# Mutating a minibinder against a DUF2000 domain-containing protein

The target is a DUF2000 domain-containing protein from Pseudomonadota.

Target sequence: MEDRCVIILNHTLPSGKAANAAAVMALTLGQRYPHFVGEPLCDAQGRAFPGLITSGVPVLAASDEQLAALYARCEEQQLDRILFPAAGQQTTDYAALTAVVSETEATRWPLCGMAVVAEKKALRKLTAALTLFA

Starting binder sequence: SLSPAEQKEQARKVADYQAMFQYVSNEFQEELDEAKAKGKPISNDDIDTLLEFARNSKKQLEDDDLKSKEKIELLAAYSKMIEDLETRRAANN

Predicted complex (target, then binder):
Amino acid sequence: MEDRCVIILNHTLPSGKAANAAAVMALTLGQRYPHFVGEPLCDAQGRAFPGLITSGVPVLAASDEQLAALYARCEEQQLDRILFPAAGQQTTDYAALTAVVSETEATRWPLCGMAVVAEKKALRKLTAALTLFA
Amino acid sequence: SLSPAEQKEQARKVADYQAMFQYVSNEFQEELDEAKAKGKPISNDDIDTLLEFARNSKKQLEDDDLKSKEKIELLAAYSKMIEDLETRRAANN
């Protein structure tokens, strides 16, 4: 019933690139699903700061093969998915990224990661073979 | 006896495996809470998914040559969780 999200990263990413990929996909998640963000955080003096995502955001690890399989299952189930192609960390500007990815079908893009939004139990089934990104 | 660098790496691995166990445990607890609220047992579909989580996570820990009492304790915790899930599955018959 209530949607949740998961971020899935290529298990080969070094920590800095993993942090970057997760941050980039989380920004797109927040834009697409603003209701994930909760009420402002208020301190003891009553100062308010922007809220954070209200549910957990597990960050999981997957191989190239597992990412491709997850993409196919998401397509079959018509689930929303955000892709972070490897080209996103290999190019120096957004125009270059868009040019590179337009040359092939998304099923053939090497991925740094993907994010998926779905109902809790559907996400659990999609990710049951994965572990947390370490 | 381990070097300081090796001790730090062992502690890091222990923390990662503890976090993974807590993640699986929280998923199981959510189903327990939902089942209580609905007055129905956890479905076999959901049990099978949780078993996949627990068994995969336990296997990864088993295969790591981590030398610590925490590994033994986590393996026992996974075994208990798996036994609980298997018992629930059988009772749903």

All structures and binding effects here are computed rather than measured, so they may be mistaken.

## Candidate 1

Q: What does M20Q, in the binder's first helix, do to the starting design?

A: Predicted affinity increases. M20 lies against the target's T131 and L132. Glutamine keeps the T131 contact and forms a hydrogen bond to the backbone of L132. Its amide probably suits this target loop because it can pair with an exposed backbone group, which methionine does poorly. M20Q is carried forward.

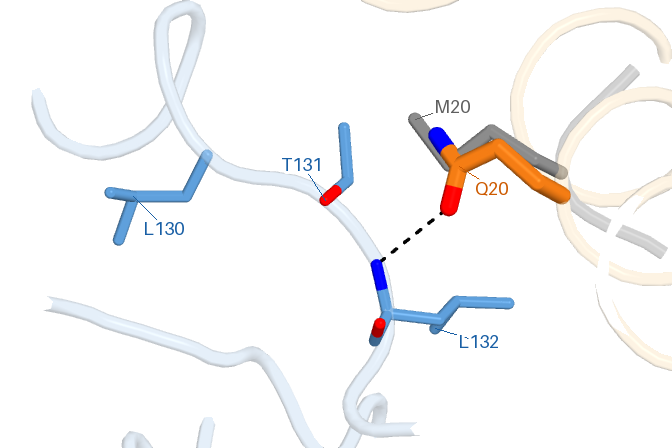
M20Q, with the old side chain in gray, the new one in orange, and target residues L130, T131 and L132 in blue. Throughout, dashed lines are the polar contacts of just the one model drawn; some don't hold up in repeat predictions, and the text doesn't count them.

## Candidate 2

Q: How does Y23M/Q60H, in helices 1 and 2, compare with the best design so far?

A: Predicted affinity is essentially unchanged. Y23 touches the target's P58, L60 and L132, while methionine reaches only L60 and L132. H60 stays against target T131 but lacks the hydrogen bond that Q60 makes. A long hydrophobic side chain may do much of the ring's job at position 23. Neither mutation is kept.

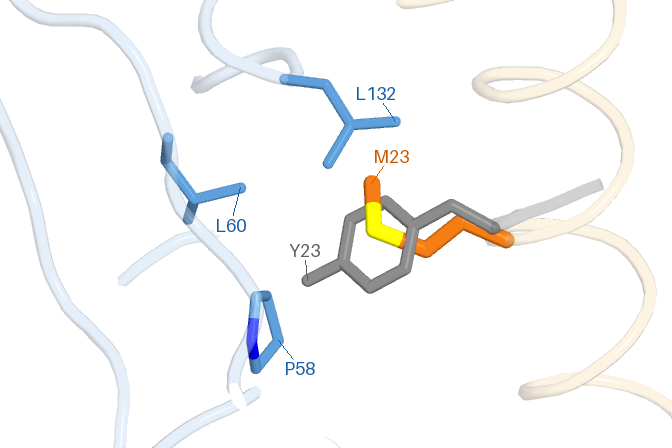
Y23M with target residues P58, L60 and L132.

## Candidate 3

Q: What follows from F53L, in helix 2?

A: The result is a predicted gain. F53 rests against the target's R124, T127 and A128, whereas leucine only grazes A128 and L130. Elsewhere, the binder's E31 gains a salt bridge to target K120. Reduced packing does not itself explain a gain, but removing the rigid ring may let nearby charged groups settle more comfortably. F53L joins M20Q in the best design so far.

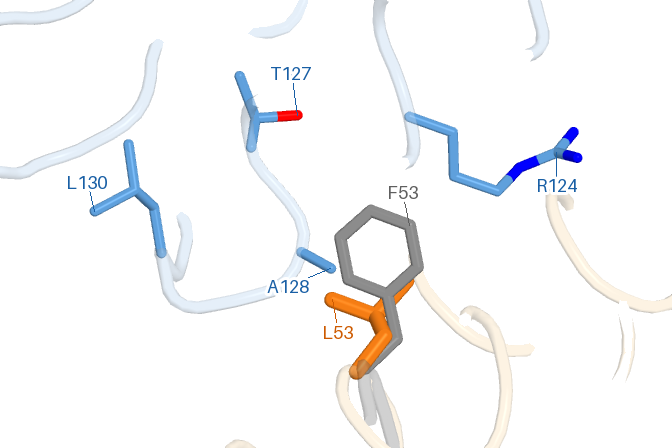
F53L with target residues R124, T127, A128 and L130.

## Candidate 4

Q: E27D/E30S shortens two glutamates in helix 1. How does it fare?

A: The calculation disfavors it. D27 retains the salt bridge to target R124 and also lies against that residue. S30 exchanges glutamate's salt bridges with target R4 and R124 for a hydrogen bond to K120, and the binder's N56 loses its hydrogen bond to the backbone of target A128. Lost charge pairing at position 30 is a likely cause, though the mutations are not separated. Both are dropped.

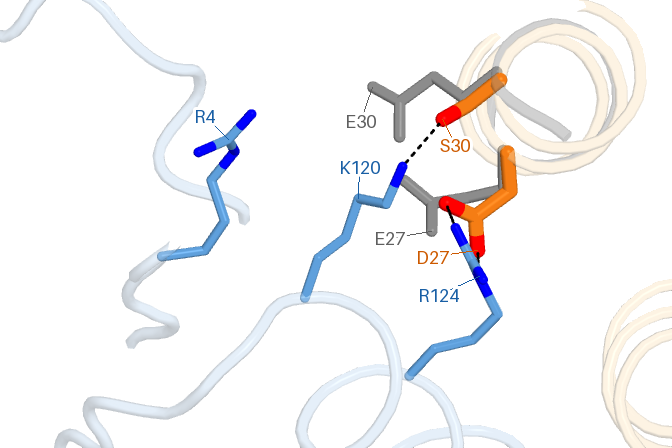
E27D/E30S with target residues R4, K120 and R124.

## Candidate 5

Q: What happens when Q60Y places an aromatic ring in helix 2?

A: The calculation shows no clear preference. Tyrosine touches target T131, as glutamine does, but gives up the hydrogen bond. As in candidate 2, this suggests that the bond contributes little, perhaps because water is an equally good partner. Q60 stays.

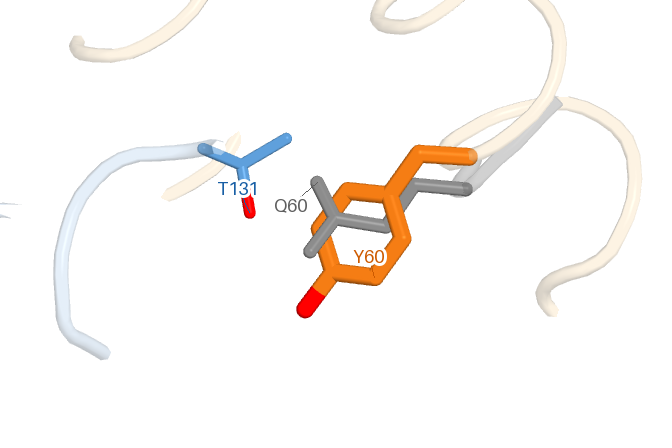
Q60Y with target residue T131.

## Candidate 6

Q: What is the effect of Y23A/E31Y, both in helix 1?

A: Predicted affinity decreases sharply. Alanine cannot reach the target's P58, L60 and L132, which Y23 covers. Y31 leans on target K121 but forfeits glutamate's salt bridges to K120, K121 and R124.

The binder's Q20 also lets go of target T131 and L132, and its D16 leaves target A134. New contacts from binder E27, E30 and E52, to target R124, K120 and A129 respectively, apparently do not compensate. Hydrophobic packing and charge pairing are lost together, so neither mutation can take the blame alone. The pair is discarded.

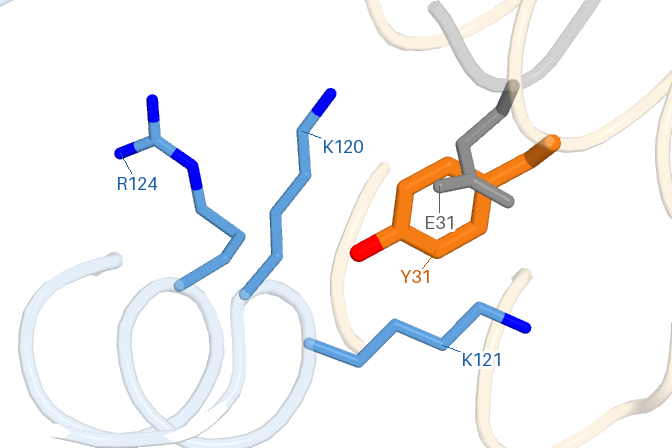
E31Y with target residues K120, K121 and R124.

## Candidate 7

Q: How does the design respond to Y17F/L53F, in helices 1 and 2?

A: This is a predicted loss. Position 17 makes no lasting contact with the target as either residue. The restored F53 sits against target A128, replacing leucine's light touch on A128 and L130. Candidate 3 points to the ring at 53 as the likelier cause, although Y17F could act within the binder. Y17 and L53 are retained.

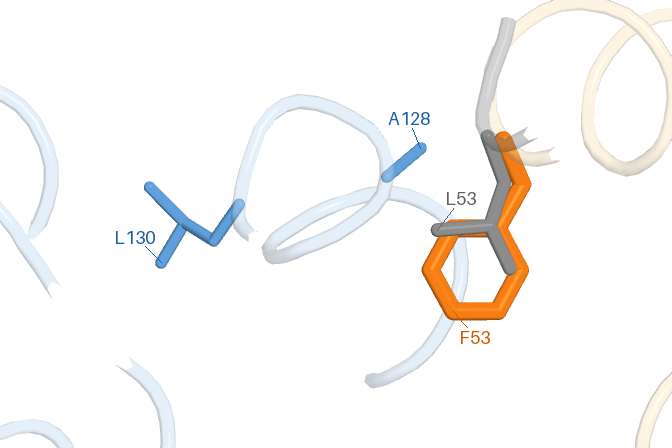
L53F with target residues A128 and L130.

## Candidate 8

Q: E30K reverses a charge in helix 1. What is the result?

A: It is predicted to destabilize the complex strongly. E30 pairs with the target's R4 and R124, while lysine instead makes a hydrogen bond to the backbone of target S55. The bond from binder N56 to the target's A128 backbone also disappears. This single mutation suggests that the arginines need an acidic partner here, so E30 stays.

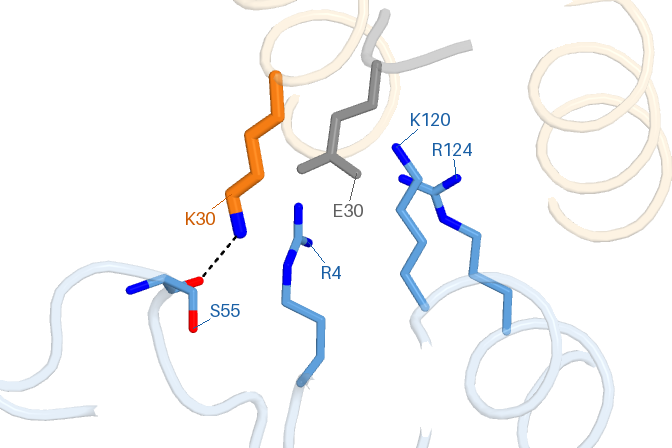
E30K with target residues R4, S55, K120 and R124.

## Candidate 9

Q: What do the larger side chains of E27Y/E30R do in helix 1?

A: They bring a large predicted loss. Y27 lies along target R124 without the former salt bridge. R30 loses the pairing with target R4 and R124 and puts its own positive charge near R124. Binder E31 loses its bridge to target K120, and both it and binder T49 stop packing against R124, while binder E52 and N56 gain contacts with target A129. Charge reversal at 30 plausibly dominates, given E30K, but the share of E27Y is unknown. Neither is kept.

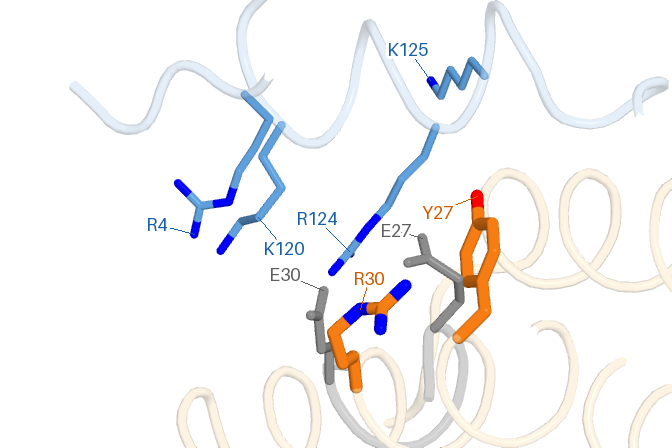
E27Y/E30R with target residues R4, K120, R124 and K125.

## Candidate 10

Q: E52K reverses a charge in helix 2. What is the result?

A: Predicted affinity holds about level. E52 touches target A128 and forms no salt bridge to the target, and lysine touches both A128 and A129. Charge probably matters little opposite these alanines, since the carbon chain of either residue can rest on a methyl group. E52K is not adopted.

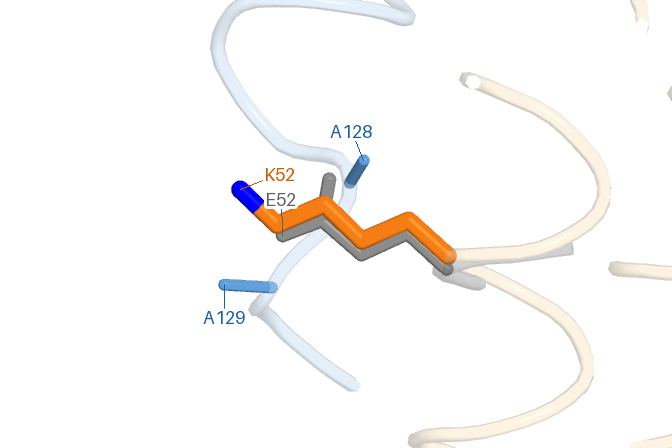
E52K with target residues A128 and A129.

## Candidate 11

Q: How does E27A/L53M, in helices 1 and 2, compare with the best design so far?

A: The calculation favors it. A27 sits against target R124 in place of glutamate's salt bridge. M53 settles onto target R124 and A128, where leucine only brushes A128 and L130. Meanwhile, binder E31 loses its bridge to target K120 and its packing against R124, and binder N56 loses its bond to the target's A128 backbone.

Flexible methionine may fill the space without a ring's bulk, and alanine may steady the helix, but neither effect is isolated. Both mutations are carried forward alongside M20Q.

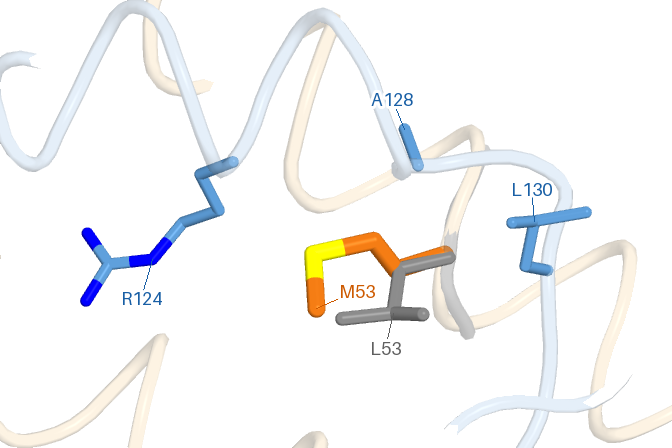
L53M with target residues R124, A128 and L130.

## Candidate 12

Q: What comes of A19Q/D84E, in helices 1 and 3?

A: The pair is roughly neutral in the calculation. Q19 makes fuller contact with target L132 than alanine does, while neither acid at 84 engages the target. Extra contact may add little because the binder's Q20 and Y23 already meet L132. Both mutations are left out.

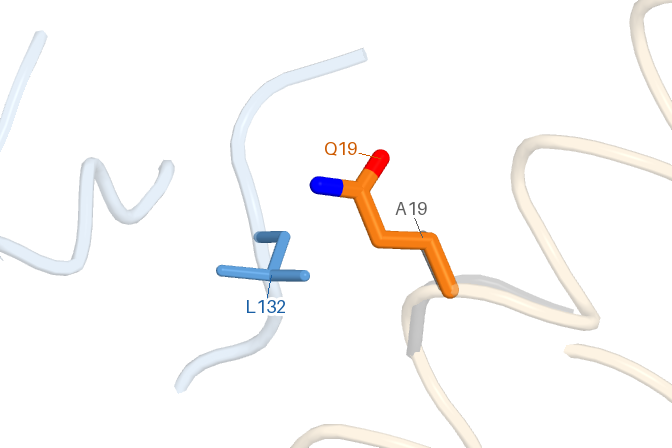
A19Q with target residue L132.

## Candidate 13

Q: How does Q20I/D45Q, in helices 1 and 2, fare?

A: Predicted affinity decreases greatly. Isoleucine touches the target's T131 and L132, but its side chain cannot make glutamine's hydrogen bond to the L132 backbone. Q45 loses aspartate's salt bridge to target K125 and finds no steady replacement. The result fits the preference for an amide at 20 in candidate 1, though either loss could dominate. Q20 and D45 remain.

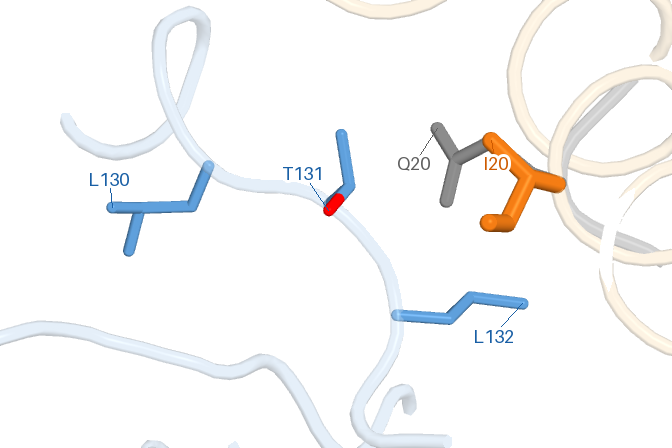
Q20I with target residues L130, T131 and L132.

## Candidate 14

Q: What does Y23V do in helix 1?

A: It is disfavored by the calculation. Valine keeps contact with target L132 but misses P58 and L60. Salt bridges from binder E30 to target R4 and from binder E34 to target K120 also vanish, while binder N56 comes against target A129. Since methionine is tolerated in candidate 2, reach seems more important here than aromaticity. Y23 is kept.

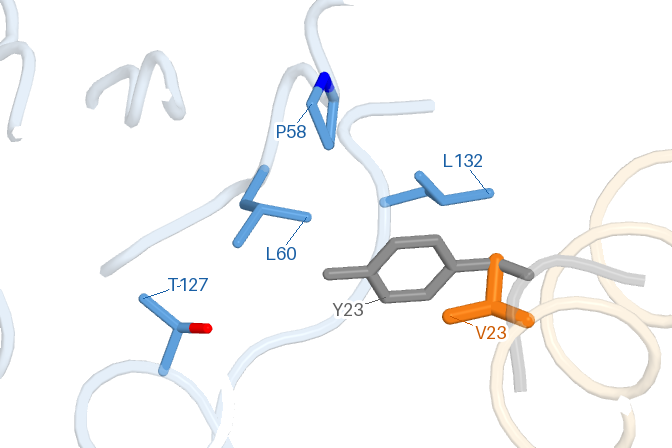
Y23V with target residues P58, L60, T127 and L132.

## Candidate 15

Q: What is the effect of D33E/Q60H, in helices 1 and 2?

A: There is no clear predicted gain or loss. Neither acid at 33 has a steady partner on the target. H60 touches target T131 without glutamine's hydrogen bond, and binder N56 gains contact with target A129. The bond again appears dispensable, and the best design so far is unchanged.

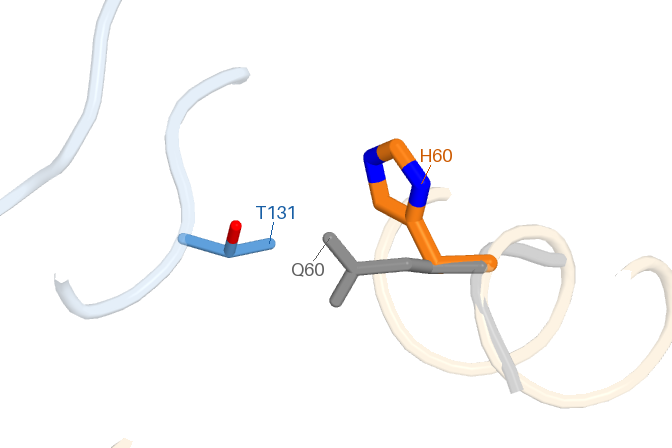
Q60H with target residue T131.

## Candidate 16

Q: What follows from D16E/A91E, in helices 1 and 3?

A: Predicted affinity stays about the same. E16 rests against target A134 just as aspartate does, and position 91 has no persistent target contact before or after. The interface chemistry hardly changes, which probably explains the outcome. Neither mutation is taken up.

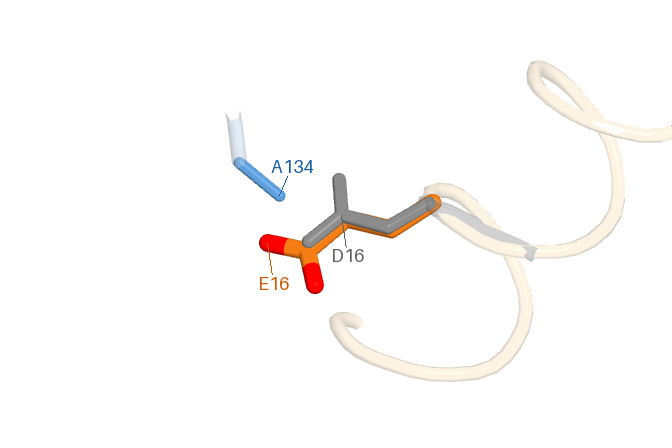
D16E with target residue A134.

## Candidate 17

Q: What does Q60H, in helix 2, do on its own?

A: The predicted stability of the complex is little changed. Q60 touches target T131 and hydrogen bonds to it, whereas histidine here holds no steady contact with the target. Position 60 therefore seems to contribute little. Q60 is retained.

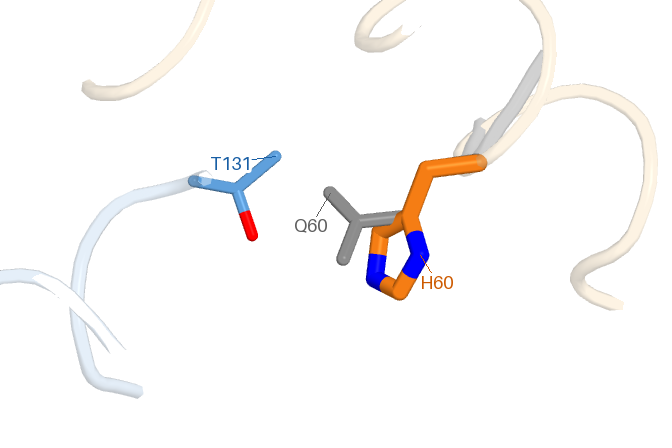
Q60H with target residue T131.

## The resulting design and what the target wants

The best design overall is candidate 11, which carries M20Q/E27A/F53M relative to the start. It shows a large predicted gain over the starting design, and its interface is modelled with confidence.

Final binder sequence: SLSPAEQKEQARKVADYQAQFQYVSNAFQEELDEAKAKGKPISNDDIDTLLEMARNSKKQLEDDDLKSKEKIELLAAYSKMIEDLETRRAANN

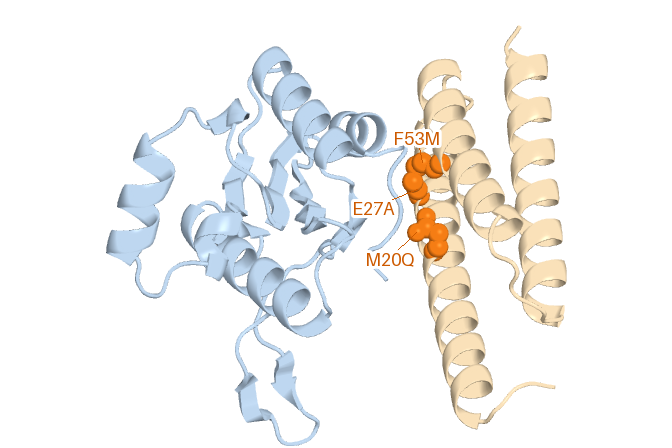
The whole final complex, with the target in pale blue, the binder in pale orange and the side chains of M20Q/E27A/F53M as orange spheres.

The predictions favor a binder that presents acidic side chains to the target's basic patch. The clearest case is binder E30, opposite target R4 and R124. Binder E31, E34, D45 and D46 extend this pairing across target K120, K121, R124 and K125, although E31 and D45 are changed only in double mutants, and E34 and D46 are untested. Not every salt bridge is needed, since alanine serves at position 27 alongside M53.

Elsewhere on the binder, the calculation favors glutamine at 20 to bond with the target's L132 backbone, and a long hydrophobic or aromatic side chain at 23 to reach target L60 and L132. At 53, beside target A128, it prefers leucine or methionine to phenylalanine. Positions 16, 19, 52 and 60 tolerate the mutations tried.

The predictions argue most strongly against a positive charge at 30. They also disfavor a short side chain at 23, a purely nonpolar one at 20, and the tested combinations that remove the acid from 30, 31 or 45.